Designing a nanobody against a nuclear transport factor 2 family protein

The target is a nuclear transport factor 2 family protein from Chromatiaceae.

Target sequence: MTARSLFIGTALTLVCASALAAPEPAAEVRELFSAHEQALNGHDLKGLMALYVPGDKTVVMGTTPGERWVGGEQIADAYQHFFADFDPGTIKRDCPWVLSDASGDIGWINATCEYQDSLKGVARTYALNVSAVLRKLDGAWKLQAMHFSNPTAP

Starting nanobody, numbered sequentially rather than by an antibody scheme: QVQLVETGGGLVQPGGSLRLSCTASGYDIKYYTMNWVRQAPGKGLEWLSGIAPGEGYTYYVDSVKGRFTISRDNAKNTLYLQMNSLQPDDTAVYFCARDSPFISFYGLFPYWGQGTQVTVSS

Predicted structure:
Amino acid sequence: MTARSLFIGTALTLVCASALAAPEPAAEVRELFSAHEQALNGHDLKGLMALYVPGDKTVVMGTTPGERWVGGEQIADAYQHFFADFDPGTIKRDCPWVLSDASGDIGWINATCEYQDSLKGVARTYALNVSAVLRKLDGAWKLQAMHFSNPTAP
Amino acid sequence: QVQLVETGGGLVQPGGSLRLSCTASGYDIKYYTMNWVRQAPGKGLEWLSGIAPGEGYTYYVDSVKGRFTISRDNAKNTLYLQMNSLQPDDTAVYFCARDSPFISFYGLFPYWGQGTQVTVSS
């Protein structure tokens, strides 16, 4: 079939385009958001801190007034103490609304999430709004700022 | 394990003052948000005040601002609530409660004390 050699460019173009297509930046931001939850859930402090931009301009803010941690030492200390407040591997997160995007090396994500976990075997549920700003450094997305809030009931 | 014990409640006349204490064991209070919550007779829980970990930023519900002061002594692992200008509608059981870093379990704090009764009446 001599027509096959004439369509190699078309088939190869379709295959090459599919094979060479990079993940969309918005999906890469969501992948980091998932990696953060997995490291948190496993009490993996080293893996969790690797997802943050190093330096003294990185921040996590909690749900209550005055809860802010700046830089790797404060953030790591806060996560280590948070690990005492849920059993590892017990977090189940479902985020029915998620919006993420990126422009150049800056990414962002906003999510409304529902959680189940346990503490000392006792099950509980809670909800959070999560916002984060990310930077792409050396080909990897990392968290520059992260903010948790509780949804307010009317 | 983790235990919170409130003391300092009692009977006081309107306009009087009380200082509540909450002694924690099994953890260091400096790493957690600590709260005061009350329950008046026949009412639900009312959050009153909190103190953040670290430098200890304090915050209050509007109804107690200027009358109540939250503080802590990290060396004694003890949380305080100084209550001034007490009125009959401050009558309640007062609880201290520990929250977690990052995420308030709002209304479902991981650990609570058993409470201390405050009664304001002439």

Every structure here is predicted, and every binding verdict is computed from those structures rather than measured.

1. Would mutating the binder's alanine 52 to aspartate, phenylalanine 102 to arginine and tyrosine 106 to valine make a stronger or a weaker candidate? Much weaker, the prediction suggests. In the starting design, Phe102 in CDR3 nestles among the target's Val60, Trp69, Ala78, Tyr79, Phe82 and Phe148, while Ala52 rests on target Gly66 and Tyr106 grazes target Asn150. The variant cannot be placed reliably. A charge in that greasy pocket is a likely culprit, though the three mutations are not tested separately.

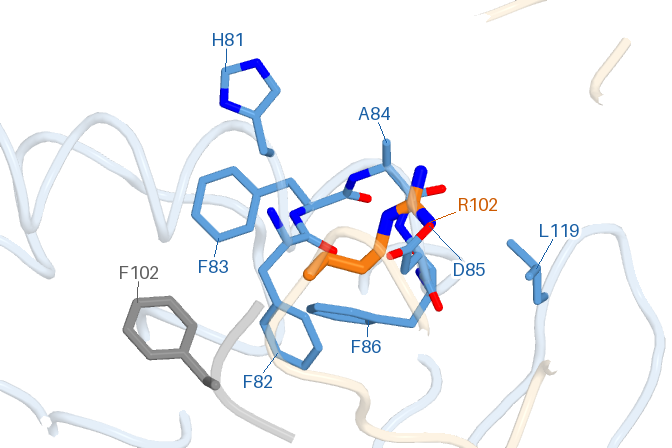
Phenylalanine 102 to arginine, overlaid on the earlier pose near target His81, Phe82 and Asp85, with the old side chain gray, the new one orange and target residues blue. Dashes in these pictures mark polar contacts in a single prediction; the text goes by what most predictions agree on, which may be fewer bonds.

2. Is it true that proline 101 to serine, isoleucine 103 to phenylalanine and leucine 108 to alanine would leave binding unaffected? No, predicted binding drops steeply. In the incumbent's CDR3, Pro101 lies against target Trp69, Ala78, His81 and Phe82, and Ile103 against target Phe82, Tyr126 and Leu128; Leu108 has no lasting contact. No convincing complex emerges, so a polar serine or an oversized phenylalanine can only be suspected.

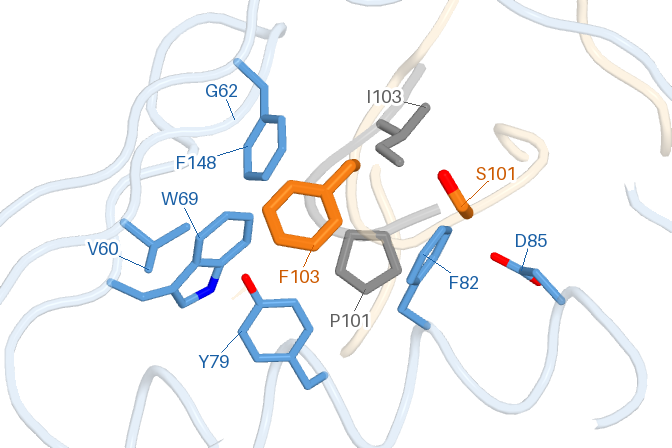
Isoleucine 103 to phenylalanine and proline 101 to serine, with target Trp69, Phe82 and Phe148.

3. Following phenylalanine 102 to valine, how does the binder compare with the incumbent? It is predicted to bind better, and becomes the incumbent. Valine no longer reaches target Val60, but keeps the other pocket contacts and adds backbone hydrogen bonding to target Thr63 and Glu67. Nearby, binder Ile103 gains target Phe148, and Tyr106 engages target Asn150 and Pro151. A smaller hydrophobic residue may let this version of the loop settle more closely.

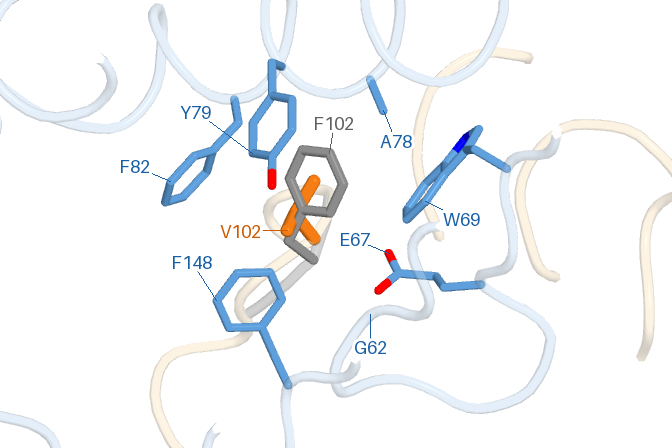
Phenylalanine 102 to valine, among target Trp69, Tyr79, Phe82 and Phe148.

4. What is your verdict on tyrosine 31 to histidine, glutamate 55 to tryptophan and proline 101 to valine: a help, a hindrance, or neither? A predicted help, and all three are carried forward. In CDR1, His31 keeps the contact with target His81 and adds a hydrogen bond to target Asp77. In CDR2, Trp55 trades a salt bridge with target Arg68 for packing against it and Gly66, whose backbone it also hydrogen-bonds. Val101 touches the same residues as proline did. The new contacts could explain the gain, but no single mutation can claim it.

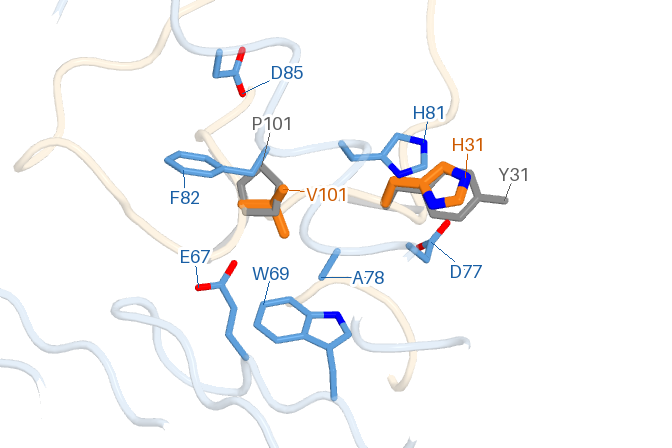
Proline 101 to valine and tyrosine 31 to histidine, with target Trp69, Asp77, His81 and Phe82.

5. Would arginine 98 to glutamate give a stronger or a weaker candidate? Far weaker, as modelled. Arg98, at the base of CDR3, forms a salt bridge with target Asp85. Glutamate turns to target His81 instead, the binder shifts, and its His31 and Tyr32 lose their hydrogen bonds to target Asp77 and His81. Repulsion between the two acids probably contributes.

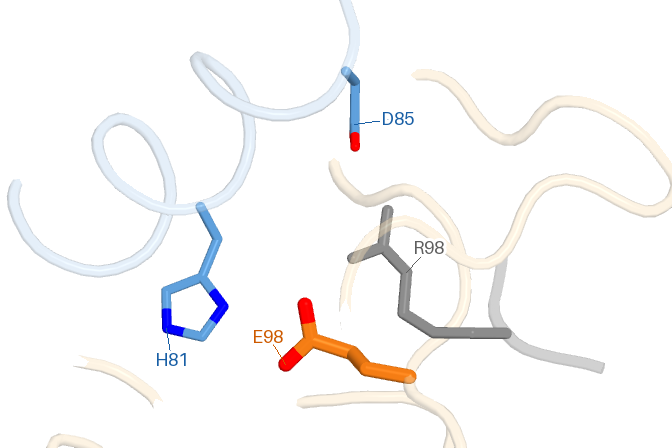
Arginine 98 to glutamate, with target His81 and Asp85.

6. Would binding be unaffected by arginine 98 to tyrosine, isoleucine 103 to alanine and tyrosine 106 to aspartate? No, it is expected to fall sharply. The mutations remove the charge paired with target Asp85, shorten a side chain lying on target Phe82, Tyr126, Leu128 and Phe148, and replace a ring resting on target Asn150 and Pro151. The variant finds no dependable docking position, and any of these losses could matter.

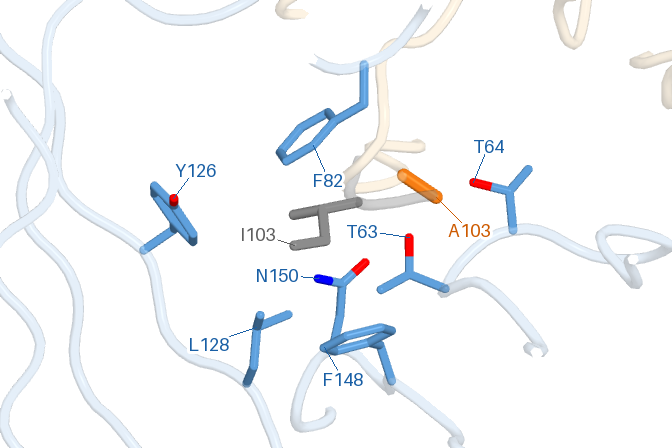
Isoleucine 103 to alanine, overlaid on the earlier pose beside target Phe82, Tyr126, Leu128 and Phe148.

7. After arginine 98 to histidine, how does the binder compare with the incumbent? Its computed binding is far worse. Histidine, shorter and mostly uncharged, loses the salt bridge to target Asp85 and finds no stable partner. Together with round 5, this suggests that the position needs both reach and positive charge.

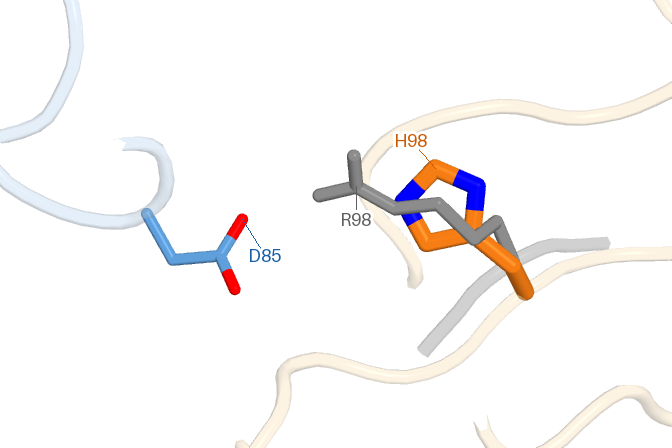
Arginine 98 to histidine, with target Asp85.

8. Are serine 100 to arginine, isoleucine 103 to valine and proline 110 to tyrosine a help, a hindrance, or neither? Neither, really, by prediction, so the incumbent stays. Arg100 gives up serine's hydrogen bond to target Asp85 and gains a salt bridge to target Asp117 and a hydrogen bond to target Tyr126, but sits near the target's positive Arg124. Val103 loses target Phe148, while Tyr110 leans on target Leu119. Gains and losses may cancel.

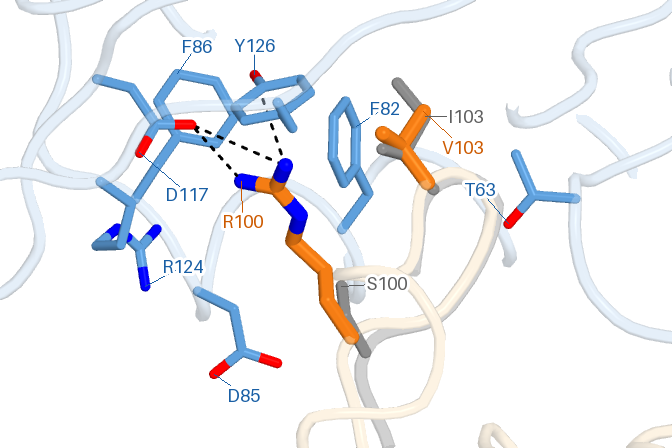
Isoleucine 103 to valine and serine 100 to arginine, with target Asp85, Asp117, Arg124 and Tyr126.

9. Would tyrosine 32 to glutamate, serine 104 to threonine and phenylalanine 105 to tyrosine strengthen or weaken the candidate? Weaken it greatly, the model suggests. In the incumbent, Tyr32 holds target His81, the Ser104 backbone hydrogen-bonds to target Thr63 and Asn150, and Phe105 meets target Phe82, Arg124 and Tyr126. The variant's placement is too uncertain to interpret, though swapping the Tyr32 ring for an acid is a plausible cause.

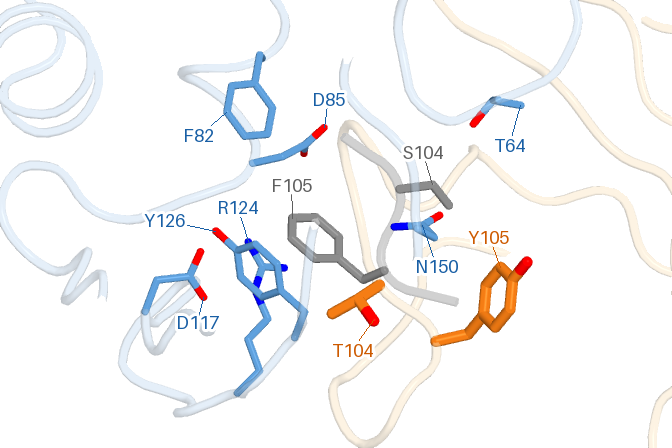
Phenylalanine 105 to tyrosine and serine 104 to threonine, overlaid on the earlier pose near target Arg124, Tyr126 and Asn150.

10. Is it true that tryptophan 55 to tyrosine, serine 100 to glycine and phenylalanine 105 to tyrosine would make no difference? No, modelled binding drops heavily. Tyr55 lets go of target Gly66 and Arg68, Gly100 loses the hydrogen bond to target Asp85, and Tyr105 touches that aspartate in place of target Phe82. Lost contacts and a floppier, glycine-bearing loop may both play a part.

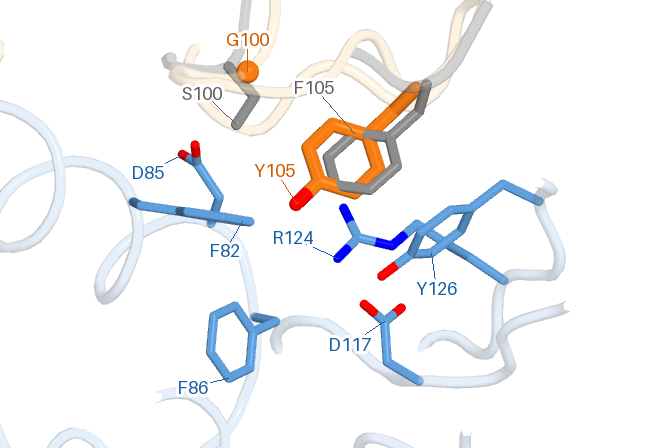
Phenylalanine 105 to tyrosine and serine 100 to glycine, with target Phe82, Asp85, Arg124 and Tyr126.

11. Following phenylalanine 105 to valine, how does the binder measure up? It is predicted to bind comparably, and the mutation is not kept. Valine still touches target Arg124 and Tyr126 but misses Phe82. Binder Pro110 gains target Leu119, while Ser100 loses its hydrogen bond to target Asp85. The ring at 105 appears dispensable.

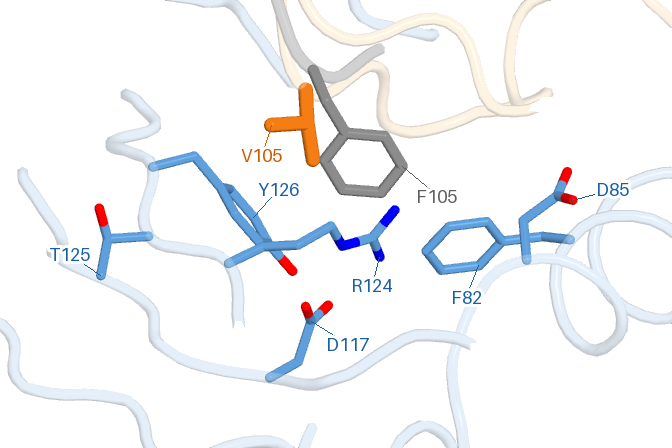
Phenylalanine 105 to valine, with target Phe82, Arg124 and Tyr126.

12. How would you judge aspartate 99 to alanine, valine 102 to phenylalanine and phenylalanine 105 to glutamate: help, hindrance, or neither? A help, as computed, and this becomes the incumbent. Phe102 refills the pocket, reaching target Val60 and Gly62, and binder Ser100 gains a hydrogen bond to target Arg124. Ala99 makes no regular contact, but removing an acid near target Asp85 may ease repulsion. Meanwhile, Glu105 only brushes target Asn150, and Ile103 loses target Phe82 and Leu128, so the contacts explain the gain only partly. Since valine beats phenylalanine in round 3, the preference at 102 may depend on its neighbours, or the other mutations may supply the benefit.

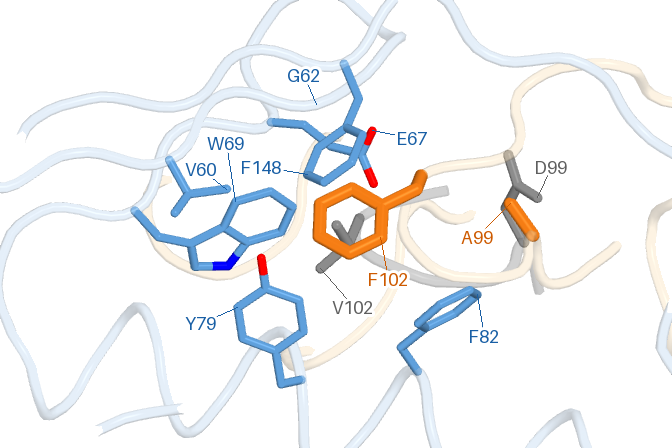
Valine 102 to phenylalanine and aspartate 99 to alanine, with target Val60, Gly62, Trp69 and Phe148.

13. Would histidine 31 to glutamine yield a stronger or a weaker candidate? Much weaker, according to the prediction. Glutamine stays against target His81 and even hydrogen-bonds to it, but loses the bond to target Asp77. That link may matter, although the visible change is small for so large a drop.

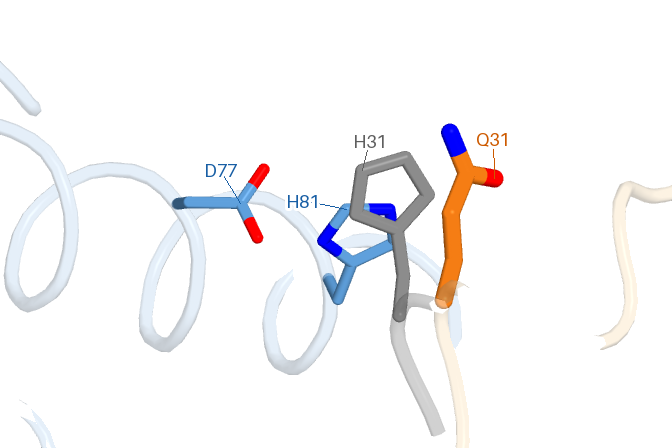
Histidine 31 to glutamine, with target Asp77 and His81.

14. Is it true that valine 101 to tyrosine would leave binding as it is? No, predicted binding drops. Tyrosine touches the same target residues, Trp69, Ala78, His81 and Phe82, yet binder His31 and Trp55 lose their hydrogen bonds and Pro53 leaves target Glu67. The larger ring may prop the neighbouring loops away from the surface.

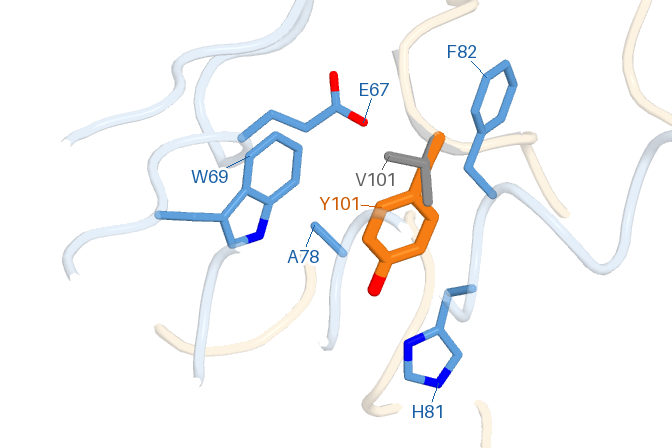
Valine 101 to tyrosine, with target Trp69, Ala78, His81 and Phe82.

15. With tyrosine 32 mutated to alanine, how does the binder compare with the incumbent? It is expected to bind far worse. Tyr32 lies against target His81 and hydrogen-bonds to its backbone, and alanine does neither. Despite some new CDR1 contacts, binder Phe102 also loses its backbone bonds to target Thr63 and Glu67, suggesting that the tyrosine helps seat CDR3.

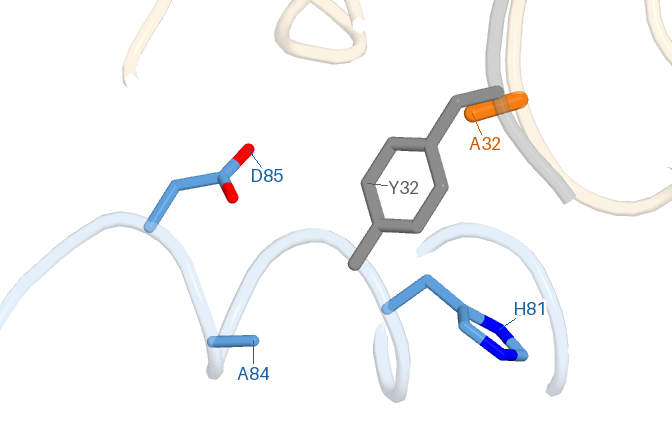
Tyrosine 32 to alanine, with target His81, Ala84 and Asp85.

16. Is valine 101 to lysine a help, a hindrance, or neither? A large hindrance in the model. Lysine keeps target His81 and Phe82 but loses Trp69 and Ala78, and binder His31, Pro53 and Trp55 suffer the same losses as in round 14. A long, charged side chain seems ill suited to this snug, largely nonpolar spot.

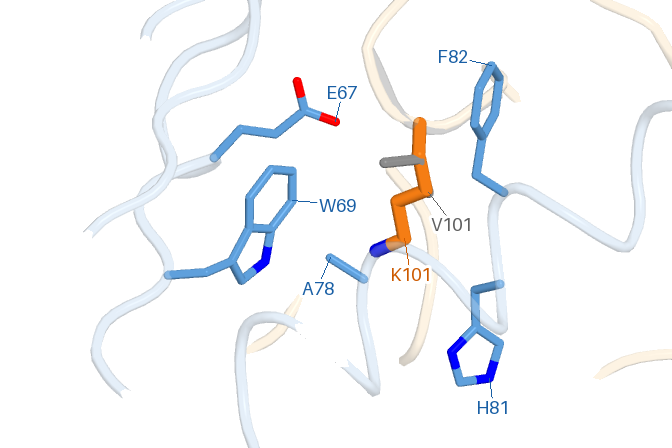
Valine 101 to lysine, with target Trp69, Ala78, His81 and Phe82.

The best design comes from round 12 and is predicted to bind far better than the start. It differs by His31, Trp55, Ala99, Val101 and Glu105, with the original Phe102 restored.

Final sequence: QVQLVETGGGLVQPGGSLRLSCTASGYDIKHYTMNWVRQAPGKGLEWLSGIAPGWGYTYYVDSVKGRFTISRDNAKNTLYLQMNSLQPDDTAVYFCARASVFISEYGLFPYWGQGTQVTVSS

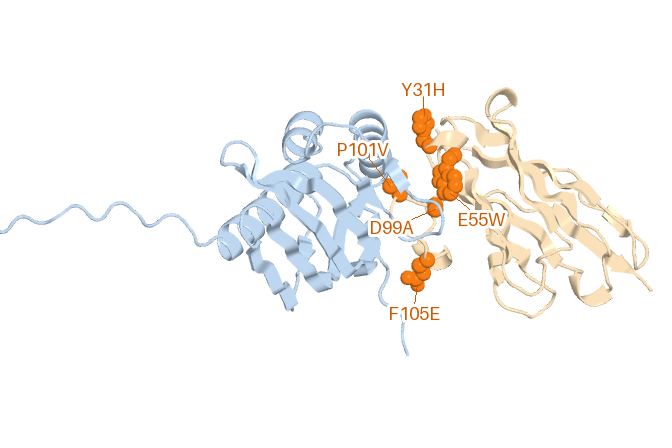
The final complex, with the target pale blue, the binder pale orange and side chains that differ from the start as orange spheres.

Against this target, the predictions favor a hydrophobic CDR3 tip: a compact residue such as valine at 101, and phenylalanine or valine at 102, in the pocket lined by target Trp69, Tyr79, Phe82 and Phe148. Around it they favor specific partners for the target's helix, with His31 on Asp77, Tyr32 on His81 and Arg98 on Asp85. Binder Trp55, beside target Gly66 and Arg68, also looks useful, though it is never varied alone, while position 105 needs no ring. They disfavor bulk or positive charge at 101, a short or acidic residue at 98, glutamine at 31, loss of the ring at 32 and, less certainly, charge at 102.